Side-chain replacements in a nanobody against a Toxocara canis ShTK domain protein

The surface this nanobody covered on the ShTK domain protein from Toxocara canis was largely helical, with a patch of tyrosines, a cluster of arginines and flanking loops. Nothing here was measured: the structures were predicted, and each effect on binding is a computed judgment of the modelled interface.

Target sequence: MPETPGIILLSAGVTPAPGGCEDTATNCAMYASYCFIQPYSRTVQRRCKKTCNVCDCQDTDANCASQMNNCDSEDVRTKCQLTCGHCGGCSDDANNCALMSYLCNDATFGSVMKARCKKTCNFC

Starting nanobody: EVQLQASGGGLVQPGGSLRLSCAASGIDVSIYLMSWYRQAPGKQREVVATIDDDGIISYQDSVEGRFTISRDMAKNTVYLQMNSLKPEDTAVYFCNAFGENGGLKEYWGQGTQVTVSS

The predicted pose of the binder on its target:
Amino acid sequence: MPETPGIILLSAGVTPAPGGCEDTATNCAMYASYCFIQPYSRTVQRRCKKTCNVCDCQDTDANCASQMNNCDSEDVRTKCQLTCGHCGGCSDDANNCALMSYLCNDATFGSVMKARCKKTCNFC
Amino acid sequence: EVQLQASGGGLVQPGGSLRLSCAASGIDVSIYLMSWYRQAPGKQREVVATIDDDGIISYQDSVEGRFTISRDMAKNTVYLQMNSLKPEDTAVYFCNAFGENGGLKEYWGQGTQVTVSS
């Protein structure tokens, strides 16, 4: 069999990415607000690239697959944006950041907001 | 029908340990983003630990080093091993699944109470 079902499409030996830059889930519009919210962002960015406007997102390190468990590292997040679901270099690490956006520059809570709610507070 | 059955909560003294279980039916835990959330009285629900379909794990800073998320593919179950428990870990813990099932879907289990008190 010269290929997967239909793959020959055989196709010059290079399999194109599915759909180029298209959403691969049927209901991406319902989850557009999840595009940059952990823990959802990796899944939503991978399935909804067009909806999340992350079509140009690429890893810049050839070893990103082997570093998937290090996505908490700032270095890995920067080099492996697609692998880590950190396209655009920015996401919130808490799911209640929008409700607390008035605290982004608060004297008491501002440092927590800068650490946990970077996207909501526009710190990246 | 998708069901997530969380269990393993209880009363424990500070410094103690508990293991929560989330038994799934109707989905395969290996291809979903599986998460543990918790909600303390008067607070909003927050994500504690996640493991996704590629096996990527993340933790809330306050539990990293003390809690371990894992999964058993044969039992279709996700676990949260909670060590060195503190009173501030007191909450209802919820299991969550997010992934493809005829479109992106999110499923929640019933909560299991964890109480850390001397």

Numbering is sequential along each chain and follows no antibody scheme. At the start, binder F98 in CDR3 lay against target Y31, Y34 and Y40, while acidic residues in CDR2 and CDR3 paired with target R42, R46 and R47. Each candidate was built from and compared with the baseline, the best design so far.

The first candidate carried G102D in CDR3, where the glycine had only grazed target T26. Predicted binding was reduced, and the starting design remained the baseline. The variant could not be placed reliably on the target, so there were no contacts to explain the loss.

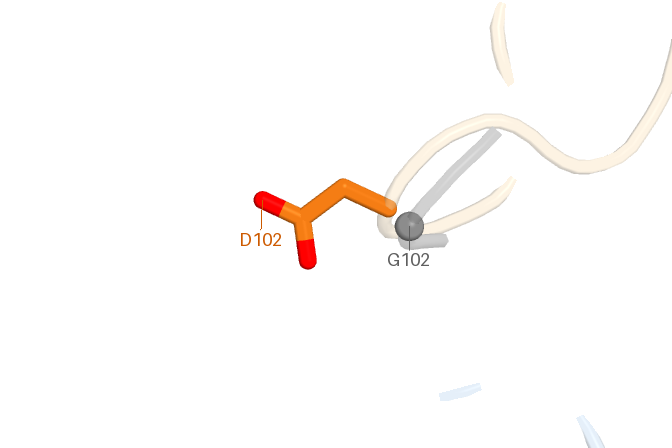
G102D is shown with no target residue near enough to draw; close-ups use gray for the old side chain, orange for the new and blue for target residues. Dashes in these pictures mark polar contacts in a single prediction; the text counts only contacts that most of the models share.

The second candidate combined G102D with G103D. Both glycines had brushed target T26, and G103 also brushed target N27. The calculation favored the pair, which became the baseline. Binder D102 made a backbone hydrogen bond with target R47, while D103 hydrogen bonded to the backbone and side chain of target T26 and rested against N27. Binder L104 also gained contact with target R47. Since G102D alone had been disfavored, adding G103D made the difference, probably by anchoring CDR3 to this polar target loop. Whether it would have sufficed alone was not tested.

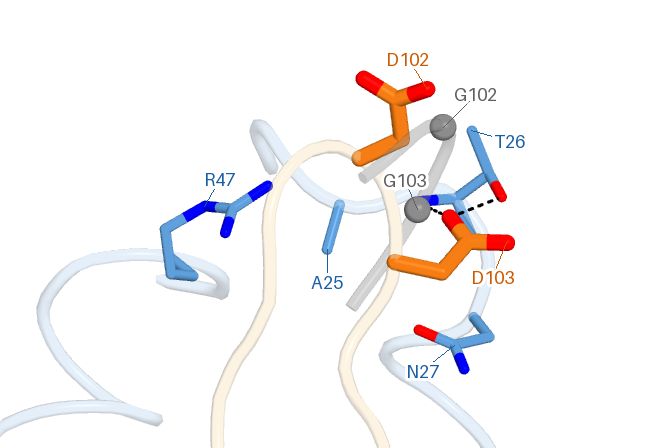
G102D and G103D are shown with target A25, T26, N27 and R47.

Next came D54G in CDR2, removing an aspartate that formed salt bridges with target R42 and R46. This was predicted to weaken binding and was not kept. The glycine only skimmed target N69, the nanobody shifted, and binder V47 and T50 lost contact with target P39. A plausible reading is that the side chain's interactions were given up with too little in return.

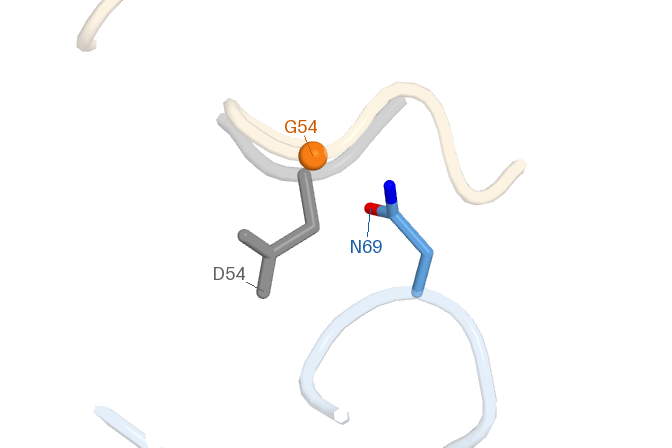
D54G is shown near target N69, with the old binder laid onto the new pose.

The fourth candidate paired two CDR3 replacements, D103L and E106L. D103 had engaged target T26 and N27, and E106 had hydrogen bonded to target Y34 and Y40. Predicted binding fell sharply, and the baseline stood. No dependable pose emerged. Leucine side chains cannot form those hydrogen bonds, which may explain the loss, but the blame could not be assigned to either position.

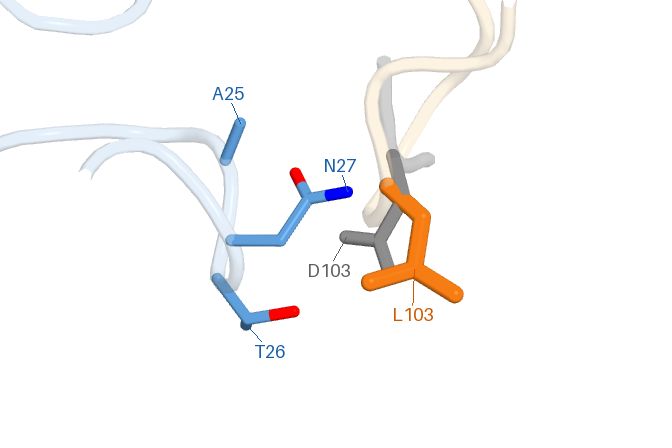
D103L is shown with target A25, T26 and N27.

D53E lengthened a CDR2 aspartate that had a salt bridge to target R46. The calculation strongly disfavored it, and it was dropped. Although its charge was the same, E53 found no stable partner on the target. The extra methylene may have misplaced the carboxylate or disturbed the loop, though the contacts alone did not account for so large an effect.

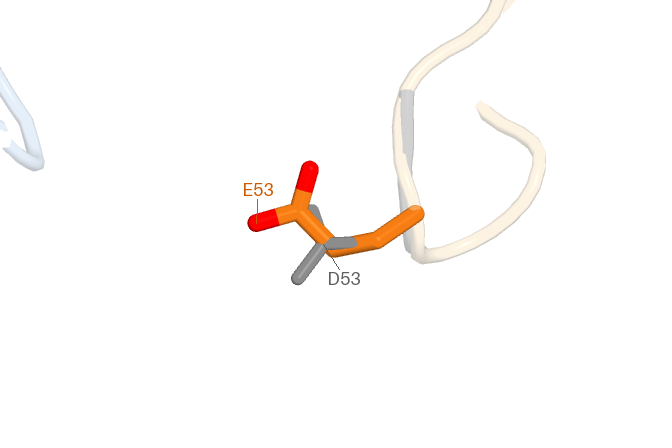
D53E is shown with the old binder laid onto the new pose and no target residue close enough to draw.

S58T altered a CDR2 serine in glancing contact with target D72. Predicted binding was essentially unchanged, so serine stayed. The threonine made no persistent target contact, suggesting that this peripheral position contributed little with either side chain.

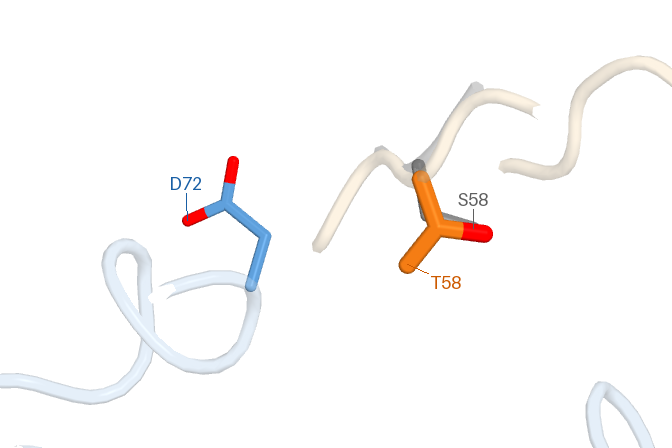
S58T is shown with target D72.

The seventh candidate joined S35N in CDR1 with E106Q in CDR3. S35 had lightly touched target P39, while E106 held its hydrogen bonds to target Y34 and Y40. The pair was predicted to destabilize the complex severely and was discarded, with no trustworthy pose to inspect. An amide generally accepts hydrogen bonds from tyrosine less strongly than a carboxylate does, and asparagine might have crowded position 35. Either could have been responsible.

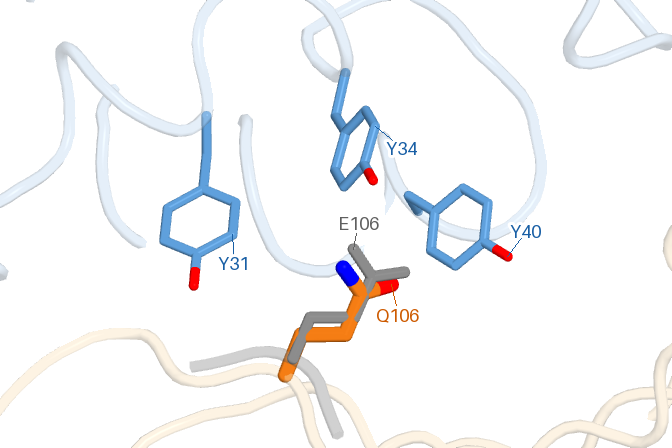
E106Q is shown with target Y31, Y34 and Y40.

L33D in CDR1 was then tried with I56Y in CDR2. The leucine had rested on target P39 and the isoleucine on target M68. The calculation showed no real preference, and neither was retained. Binder D33 hydrogen bonded to target T43, and Y56 spread across target R42, M68 and C71, but binder D53 lost its salt bridge to target R46. Gains and losses may have cancelled.

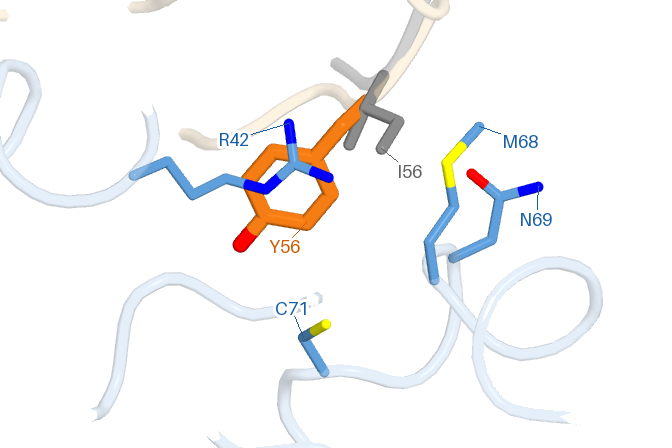
I56Y is shown with target R42, M68, N69 and C71.

The ninth candidate, D53Q, put a neutral amide in place of the aspartate paired with target R46. Predicted binding was greatly reduced, leaving the baseline as it was. Q53 scarcely reached target T43, and the pose moved, separating binder I56 from target M68. Glutamate and glutamine differ in charge but are both longer than aspartate, so their shared result suggested that fit within the loop mattered here.

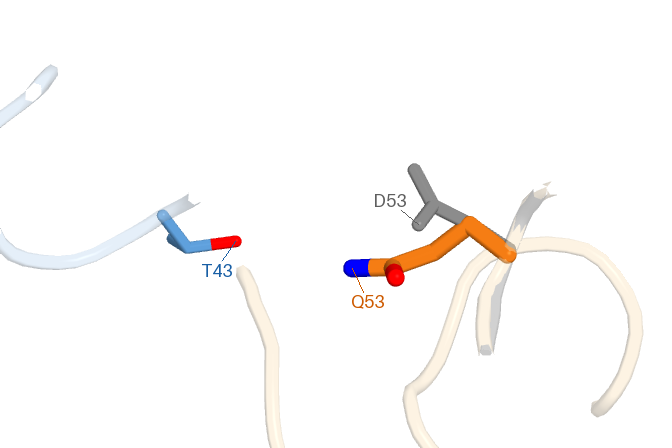
D53Q is shown near target T43, with the old binder laid onto the new pose.

D52E and I56L came together in CDR2, where D52 had formed a salt bridge with target R42 and I56 had contacted target M68. Predicted binding stayed about level, and the baseline was kept. Binder E52 preserved the bridge, and L56 lay against target R42, M68 and C71. The pair was probably tolerated because both positions retained their chemistry and partners.

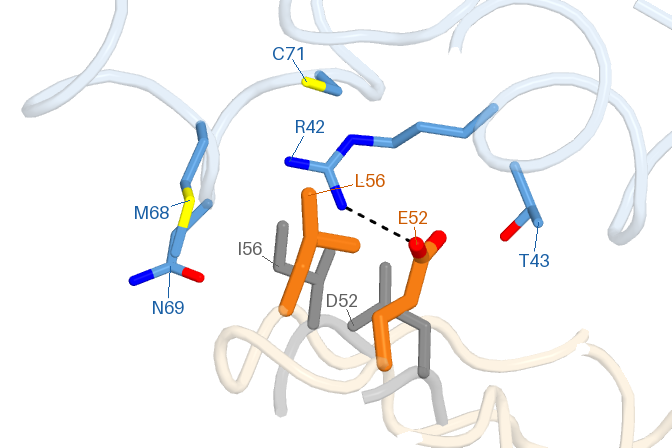
D52E and I56L are shown with target R42, T43, M68, N69 and C71.

D54W placed a large aromatic group where aspartate had bridged to target R42 and R46. It was neither favored nor disfavored by the calculation and was not adopted. In a shifted pose, the tryptophan leaned on target M68. Those salt bridges were evidently dispensable, and hydrophobic packing may have supplied compensation that glycine had not.

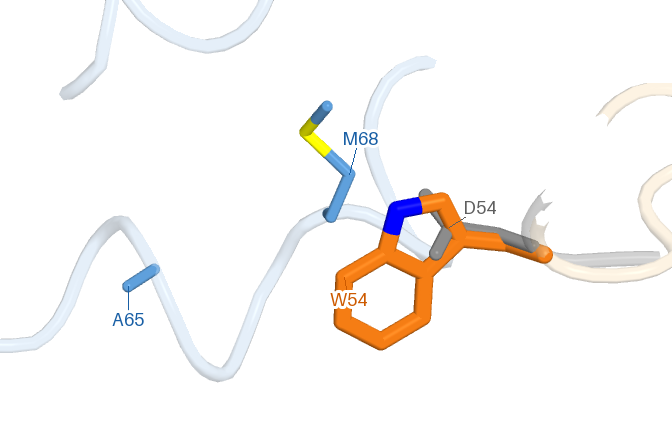
D54W is shown with target A65 and M68, with the old binder laid onto the new pose.

The twelfth candidate was L33I, at the CDR1 leucine lying against target P39. Predicted binding improved, making this the new baseline. Isoleucine contacted both target P39 and Y40, and the nanobody settled differently: binder S35 hydrogen bonded to target Y40, D52 reached target P39, and V47 moved to target N95. Branching closer to the backbone may have suited this nonpolar surface. Binder D53 lost its bridge to target R46, another sign that this bridge alone did not explain the results at position 53.

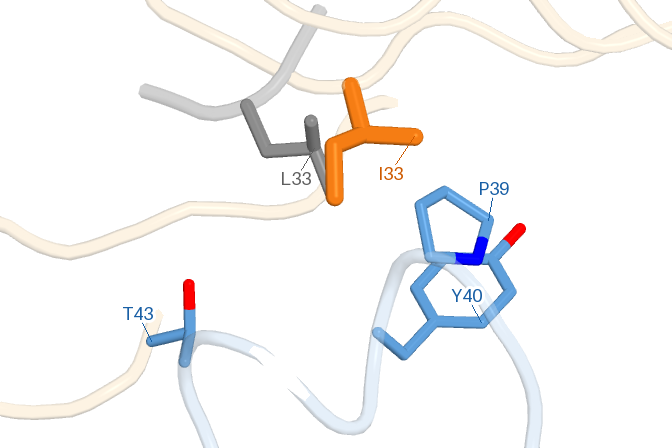
L33I is shown with target P39, Y40 and T43.

F98P replaced the CDR3 phenylalanine nestled among target Y31, Y34, Y40, T43 and V44. It was predicted to weaken binding drastically and was rejected. No reliable pose was found. Proline probably left the aromatic patch unfilled, and its constrained backbone may also have distorted the loop.

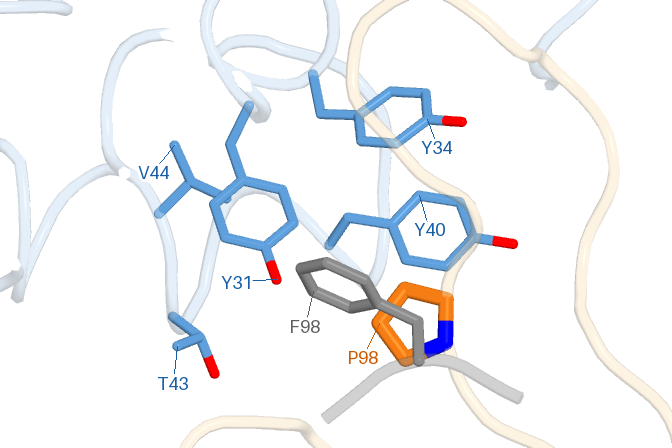
F98P is shown with target Y31, Y34, Y40, T43 and V44.

L104G changed a CDR3 leucine that sat against target A25, Y31 and R47 and made a backbone hydrogen bond with target N27. The calculation disfavored it heavily, so leucine stayed. The variant's placement was uncertain, but lost hydrophobic contact and a more flexible loop were likely causes.

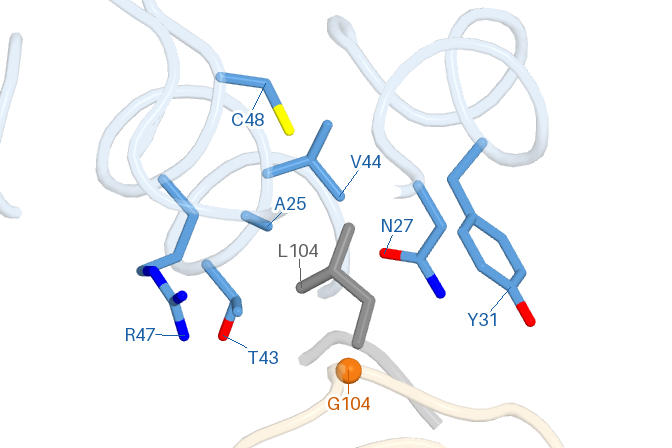
L104G is shown laid onto the earlier design's pose, with target A25, N27, Y31, T43, V44, R47 and C48.

D54G was then made on the baseline containing I33, in which D54 lay against target N69 and no longer paired with the arginines. The replacement was predicted to stabilize the complex and was carried forward. Glycine only grazed target M68 and N69, while binder I56 gained contact with target C71. With no salt bridges left to lose, removing the aspartate may have spared the cost of desolvating a charge and let the loop settle. That would explain why the same replacement had been disfavored in the earlier pose.

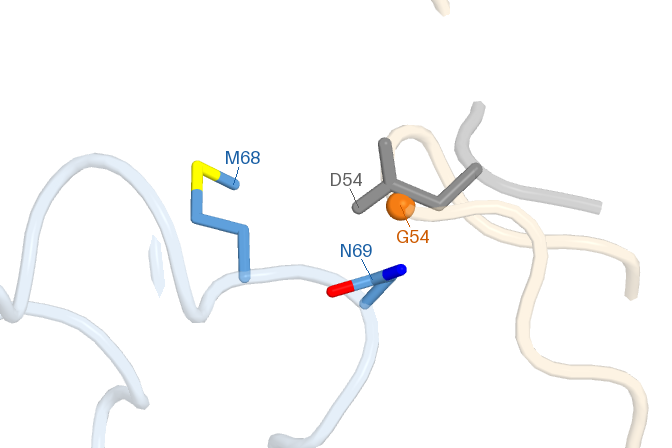
D54G is shown with target M68 and N69.

The best design overall carried L33I, D54G, G102D and G103D. Its predicted binding was much improved over the start, and its interface was modelled with confidence.

Final nanobody: EVQLQASGGGLVQPGGSLRLSCAASGIDVSIYIMSWYRQAPGKQREVVATIDDGGIISYQDSVEGRFTISRDMAKNTVYLQMNSLKPEDTAVYFCNAFGENDDLKEYWGQGTQVTVSS

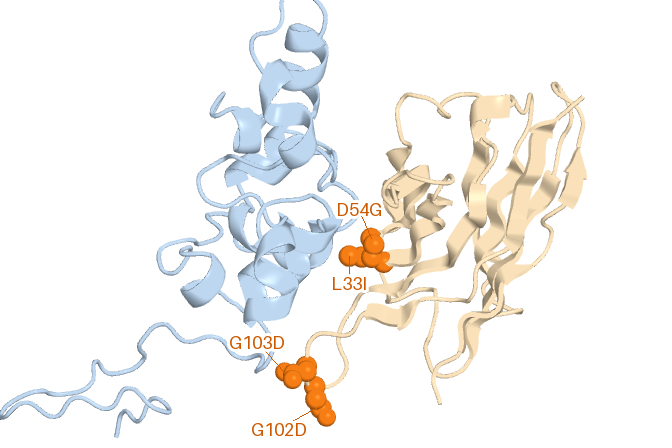
The final complex is shown with the target in pale blue, the binder in pale orange and the side chains that differ from the start as orange spheres.

For this target, the predictions favored a hydrophobic center, with binder F98 in the tyrosine patch, L104 beside it and the branched I33 on target P39 and Y40. Around it they favored polar partners: binder D103, alongside D102, at target T26 and N27, and probably E106 at target Y34, though E106 was only ever replaced in pairs. Binder D52, E100 and D61 supplied acidic groups for the target's arginines, although the latter two were never varied. Position 56 accommodated bulky, largely nonpolar residues in the pairs tried, and position 53 did best as a short aspartate.

The predictions argued against lengthening binder residue 53, stripping the side-chain bulk from 98 or 104, making 103 and 106 both hydrophobic, or adding D102 without D103. They favored glycine at 54 only once that position had left the target's arginines, so its current partners should be checked before it is trimmed.